# Fitting a nanobody to a Streptomycetaceae peptidoglycan-binding domain protein

A surface that mixes aromatic rings, carboxylates and exposed backbone poses a problem for any binder: the rings favor burial, while the polar groups need new partners when their water is displaced. Helices and loops form such a site on this target, a peptidoglycan-binding domain-containing protein from Streptomycetaceae. Every structure here is a model, and every effect on binding is computed rather than measured.

Target sequence: MPRTLARRTALVTAATALAATVMGGTANASTSASYIGDGYRNNTHGVWCVQEIINNWYEGWGPGSPRIDEDGIWGPQTKRALQQFQEAFSVKPDGVVGPQTGYALLTNDAYDPYQGRNGYCYSYIPTPAGY

Starting nanobody (VHH): QVQLVETGGGLVQPGGSLRLSCTASGFTFRHFGMHWVRQAPGKGLEWLSSIGPFRSYTSYADSVKGRFTISRDNAKNTLYLQMNSLQPDDTAVYFCARLKGRYDFNGKSYWGQGTQVTVSS

In silico complex, binder last:
Amino acid sequence: MPRTLARRTALVTAATALAATVMGGTANASTSASYIGDGYRNNTHGVWCVQEIINNWYEGWGPGSPRIDEDGIWGPQTKRALQQFQEAFSVKPDGVVGPQTGYALLTNDAYDPYQGRNGYCYSYIPTPAGY
Amino acid sequence: QVQLVETGGGLVQPGGSLRLSCTASGFTFRHFGMHWVRQAPGKGLEWLSSIGPFRSYTSYADSVKGRFTISRDNAKNTLYLQMNSLQPDDTAVYFCARLKGRYDFNGKSYWGQGTQVTVSS
């Protein structure tokens, strides 16, 4: 098996710095988490999760792949990146994180430690009932 | 189980061309970027080219830019490398890969078994 060039994960200090932003994180928050997009409250933890998960996905594209800021601030850069993600994952590319987009963000096979039911982002990304 | 299978290698004369194919299964191919990497005899891995989930994003190593073209057909779950103007130092085992994202400890890269390309008079 050829060895890959591994990208060392930068420290997750940004997530720690956002811990004081009181989120409605509970054991079942993903099914009750707010939508993210134009016109929503746009919780900084949820926006950061969108940004981080998309950047992890971009990293797998290879050298020179796109990257967006992971600042927890919803804006046109994050919206355009989300629409690109939605198209790739066959979800409506409306730039809104609702339950179907949230499911794609949390369950895609990109091996992100913030994804899934046990990841940090579970509390902040909306998903369908029963997830 | 993820599986990548390369075909299309062989013996070719200098200046010749080959098209490599890589058929993917066990994951949703169109969701992910794909890559070509080669290993010449006695040498380390050399990244050659990448393509995003959409065909509009591509990148190439300087050593192959202008001679090699990466492409994909998402309906057939197939990655391609068109190689033109081949020279003896292009001789290598060619691998397709889906490379991991940012995370070493949870990330997985998936590799095919490779196909031999030999450029020789």

Residues are numbered sequentially along each chain, not by an antibody scheme. Each round mutates the best design so far and is compared with it.

## Round 1: R30W and K108M

Binder R30, in CDR1, grazes target A88 and S90, while K108, in CDR3, rests against target Y111. With tryptophan and methionine in their places, predicted affinity is lower, and the starting design stays. The variant cannot be placed reliably on the target, so contacts do not explain the loss. Removing positive charges may be unfavorable against this acidic site.

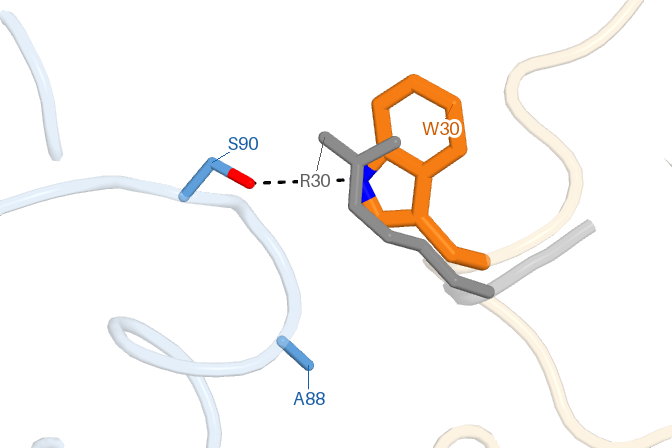
R30W beside target A88 and S90, with the old side chain gray, the new one orange and target residues blue. These views use one predicted model apiece and draw its polar contacts as dashes; a bond that most other predictions lack is treated as absent in the text.

## Round 2: G33F and Y103R

Binder G33, in CDR1, lightly touches target G60 and W61. In CDR3, Y103 hydrogen-bonds to target E52 and lies against E52, N56, D112, P113 and Y114. Predicted affinity falls steeply, and both mutations are dropped. The new contacts are uncertain. Phenylalanine may crowd the glycine's position, or arginine may be a poor substitute for a broad ring.

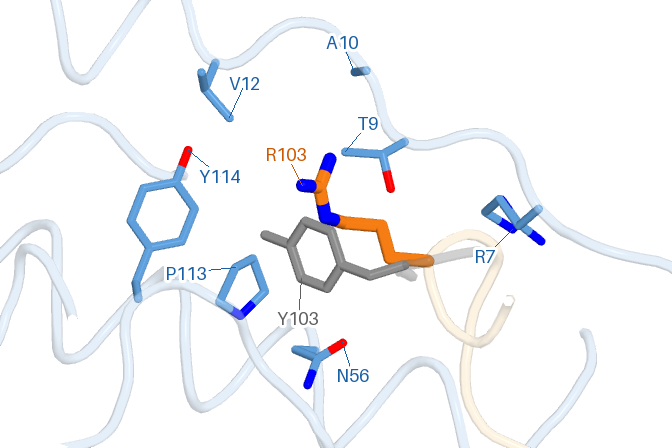
Y103R, laid onto the earlier design's pose, with target residues including N56, P113 and Y114.

## Round 3: P53T

The ring of binder P53, in CDR2, sits against target W57 and W61. The threonine variant is predicted to bind far more weakly, so proline stays. No dependable bound structure emerges, but threonine plausibly brings a hydroxyl into a nonpolar contact while loosening the loop's backbone.

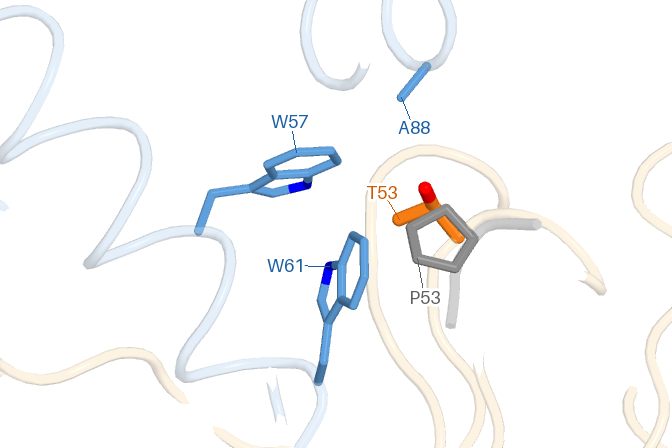
P53T with target W57, W61 and A88.

## Round 4: P53L

Leucine now replaces the same binder proline beside target W57 and W61. Predicted binding is again greatly reduced, and the mutation is set aside. Although its contacts are unresolved, the result suggests that hydrophobicity is not enough: proline's compact shape or its backbone restraint probably matters.

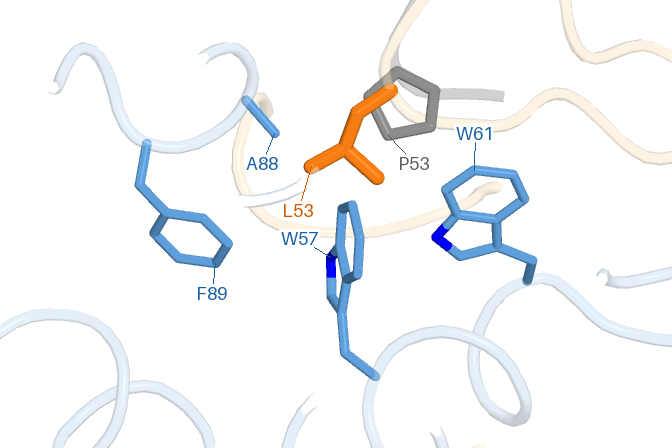
P53L with target W57, W61, A88 and F89.

## Round 5: H35K and R98N

Binder H35, in CDR1, hydrogen-bonds to the backbone of target G60. R98, in CDR3, forms a salt bridge with target D109 and also bonds to its backbone. The pair is predicted to impair binding severely and is not kept. The modelled arrangement is unreliable. Short, neutral asparagine cannot reproduce a salt bridge, though the lysine may share the blame.

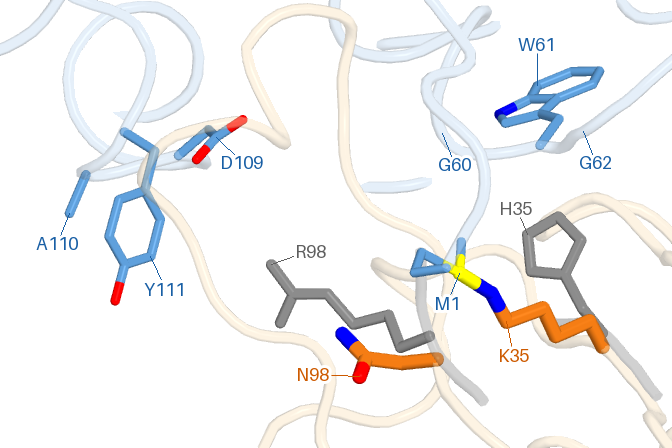
H35K and R98N with target residues including G60, W61 and D109.

## Round 6: G33A and G107N

Both binder glycines make only glancing contact, G33 with target G60 and W61, and G107, in CDR3, with target Y111. Predicted affinity is much lower, so both remain glycine. There are no trustworthy new contacts to inspect. Either position may lack room for the added atoms or need a backbone bend that glycine adopts easily.

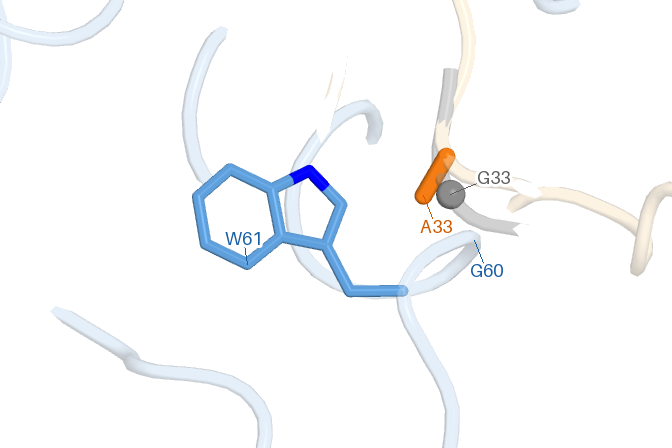
G33A with target G60 and W61.

## Round 7: G52E and G101S

Binder G52, in CDR2, brushes target W61, and G101, in CDR3, skims target N56, E59 and G60. This variant is predicted to bind much more weakly and is discarded. Its placement is uncertain. A carboxylate beside the tryptophan could be costly to strip of water, or the serine could disturb CDR3.

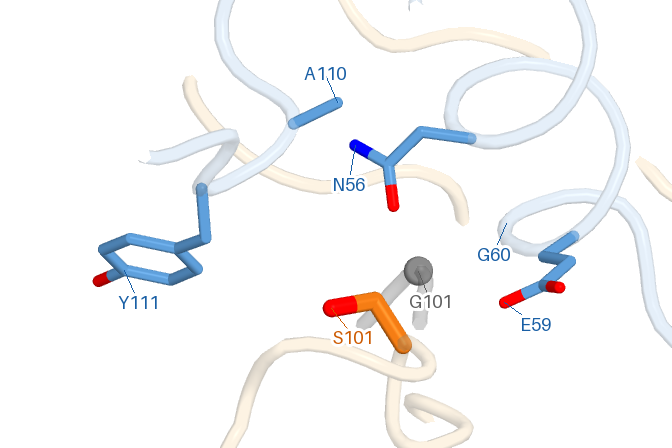
G101S with target N56, E59, G60, A110 and Y111.

## Round 8: H31N and Y103R

Binder H31, in CDR1, leans on target F89 and hydrogen-bonds through its own backbone to target W57. Binder Y103 spans target E52, N56 and the D112 to Y114 loop. Predicted affinity falls sharply, and neither mutation is retained. No clear binding geometry is found. Y103R recurs in a large loss, which casts suspicion on it without isolating it.

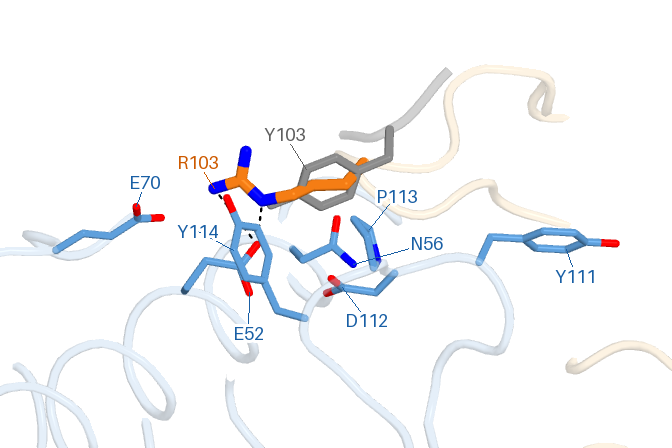
Y103R with target residues including E52, N56, D112, P113 and Y114.

## Round 9: G33N

Binder G33, just touching target G60 and W61, now changes alone. Asparagine is predicted to impair binding greatly, leaving the starting design in place. The new contacts cannot be assigned, but tight space or a need for glycine's backbone freedom would fit this result and those involving alanine and phenylalanine.

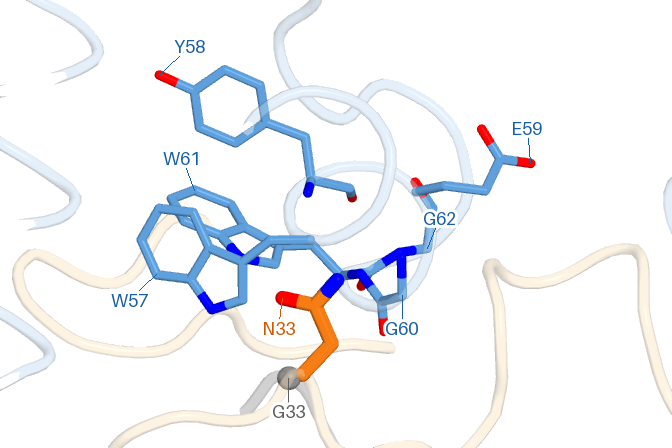
G33N, laid onto the earlier design's pose, with target W57 through G62.

## Round 10: H31S

Serine replaces binder H31, which contacts target F89 and bonds through its backbone to target W57. Predicted affinity rises, and this becomes the best design so far.

S31 preserves both interactions and adds a hydrogen bond to the backbone of target A88. Its neighbors gain too: binder R30 bonds to the A88 backbone, and binder F32 meets target F89. The smaller side chain probably lets CDR1 settle closer to the helix while offering a polar partner to its backbone.

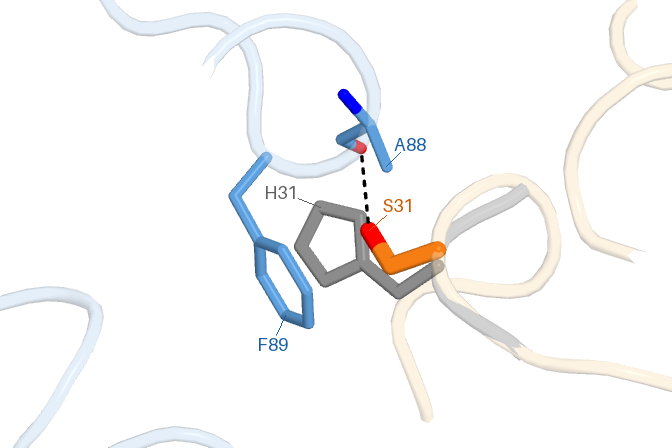
H31S with target A88 and F89.

## Round 11: S50G and P53D

In CDR2, binder S50 lightly contacts target W61, G62 and P63, while P53 rests on target W57 and W61. Predicted binding is strongly reduced relative to the H31S design, which stands. The variant's pose is in doubt. Losing proline and putting a charge against aromatic rings is a likely cause, though S50G may contribute.

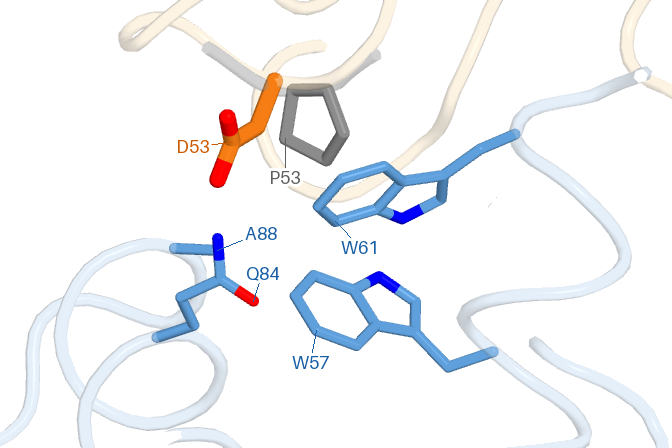
P53D, laid onto the earlier design's pose, with target W57, W61, Q84 and A88.

## Round 12: P53V and G107W

Valine replaces binder P53 against the target tryptophans, and tryptophan replaces binder G107 at the edge of target Y111. Predicted affinity is far lower, and both mutations are abandoned. No reliable contacts are available. Valine lacks proline's ring, which could account for the loss, but so could the bulk added to CDR3.

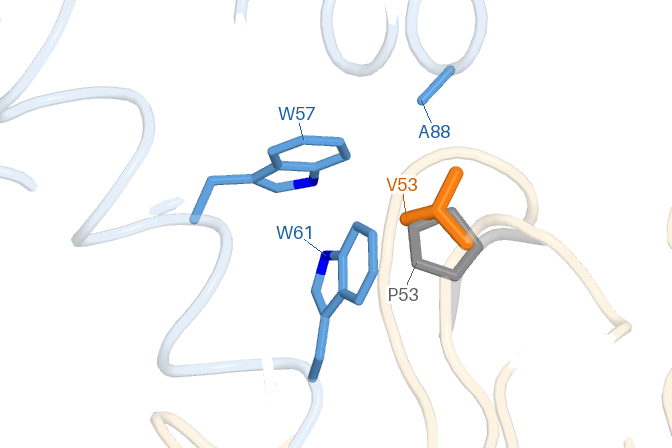
P53V, laid onto the earlier design's pose, with target W57, W61 and A88.

## Round 13: G52F and S59N

Binder G52 grazes target W61, and S59, also in CDR2, hydrogen-bonds to the backbone of target P63. Together the mutations are predicted to weaken binding greatly, so neither carries forward. The bound geometry is unresolved. Phenylalanine may be too large for the space, or asparagine may misplace the hydrogen bond.

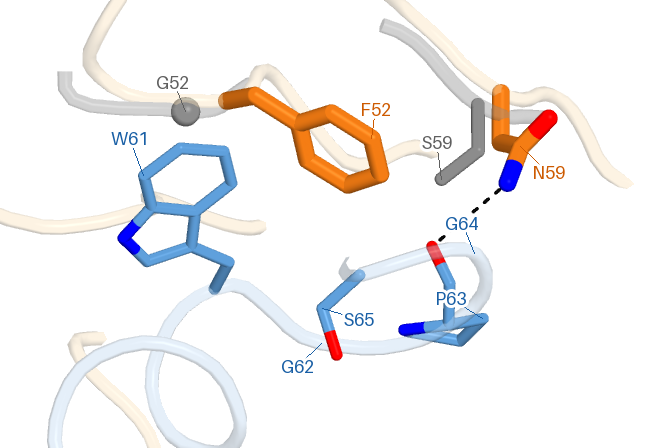
G52F and S59N with target W61 through S65.

## Round 14: F32Y and N106S

Binder F32, in CDR1, nestles among target W57, F89, D109 and A110. N106, in CDR3, has marginal contact with target Y111 and P113. Predicted binding is improved, and both mutations join H31S in the best design so far.

Y32 still lies against target W57, F89 and D109, gives up the A110 contact and hydrogen-bonds to the D109 backbone. S106 only brushes target Y111, and binder S59 loses its bond to target P63. Tyrosine's hydroxyl is a plausible source of the gain, since it adds a polar contact without sacrificing the ring, but the two mutations are not tested apart.

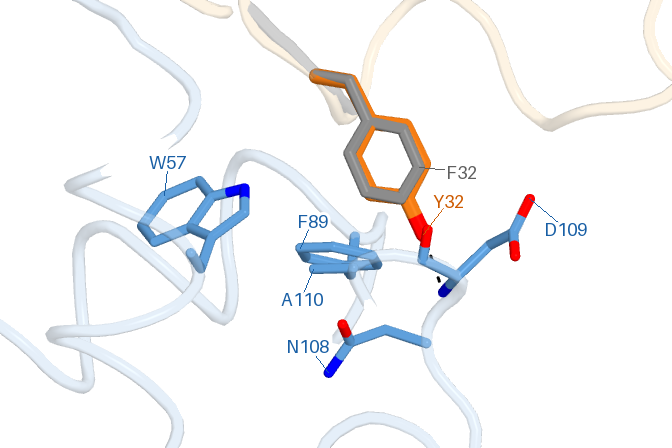
F32Y with target W57, F89, N108, D109 and A110.

## Round 15: G52S and F54L

In CDR2, binder G52 scarcely reaches target W61, while F54 covers target W61, Q84, E87 and A88. The variant is predicted to bind far more tightly, and both mutations are kept.

S52 now fits against target W61, as does binder H35. L54 retains the contacts with target E87 and A88 only, and binder Y57 loses a hydrogen bond to the backbone of target G62. A little more volume at position 52 and less at 54 may improve the fit around W61, although neither mutation can be credited alone.

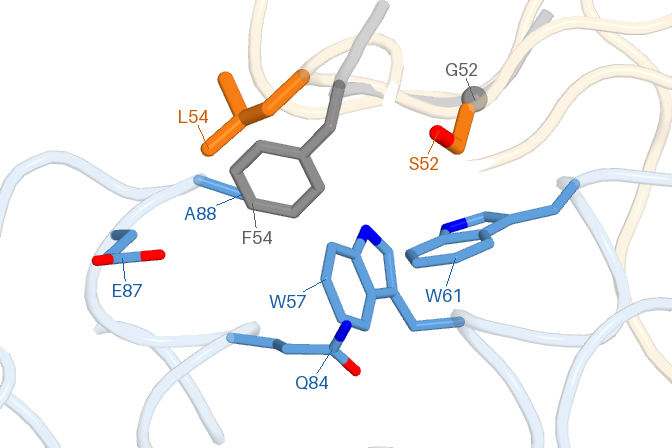
G52S and F54L with target W57, W61, Q84, E87 and A88.

## Round 16: P53T and Y103R

Binder P53 still sits against target W57 and W61. Binder Y103 bonds to target E52 and contacts E52, N56, D112 and P113. Predicted affinity falls a long way, and the best design so far is unchanged. The new interface cannot be modelled with confidence. P53T caused a large predicted loss alone, so this pair says little more about Y103R.

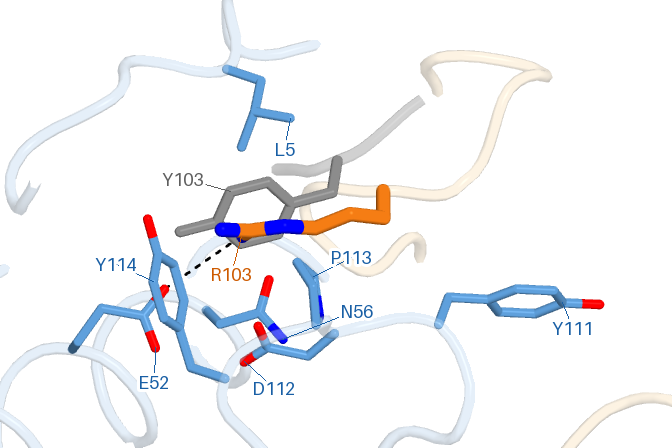
Y103R with target residues including E52, N56, D112 and P113.

## What the target asks of a binder

The best design overall comes from round 15 and carries H31S, F32Y, G52S, F54L and N106S. Its predicted affinity is far higher than that of the start, and its interface is modelled with confidence.

Final sequence: QVQLVETGGGLVQPGGSLRLSCTASGFTFRSYGMHWVRQAPGKGLEWLSSISPLRSYTSYADSVKGRFTISRDNAKNTLYLQMNSLQPDDTAVYFCARLKGRYDFSGKSYWGQGTQVTVSS

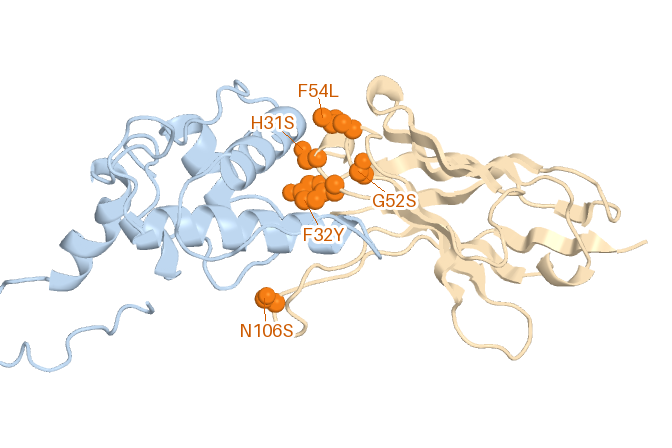
The final complex, with the target pale blue, the binder pale orange and side chains that differ from the start as orange spheres.

The predictions favor compact residues around target W57 and W61. Binder P53 and G33 have the clearest support, since single mutations at either sharply lower predicted affinity. Serine at 52 with leucine at 54 is the favored pairing beside that proline.

They also favor hydroxyl groups that can reach target backbone: a small serine at binder 31 for A88 and, less certainly, tyrosine at 32 for D109. Binder R30, H35 and Y57 supply further bonds to target backbone, and framework W47 covers target P63.

In the final model, CDR3 meets the acidic residues. Binder R98 pairs with target D109, and binder R102 with target E52 and E70, despite the like charge of target R67 nearby. Binder Y103 combines ring contact with a bond to target E52, while binder S106, K108 and Y110 gather around target Y111. No single mutation isolates these roles.

The predictions argue against replacing binder P53 or enlarging G33. On the weaker evidence of paired mutations, they also disfavor glutamate or phenylalanine at 52, arginine at 103, side chains at glycines 101 and 107, and loss of the R98 salt bridge.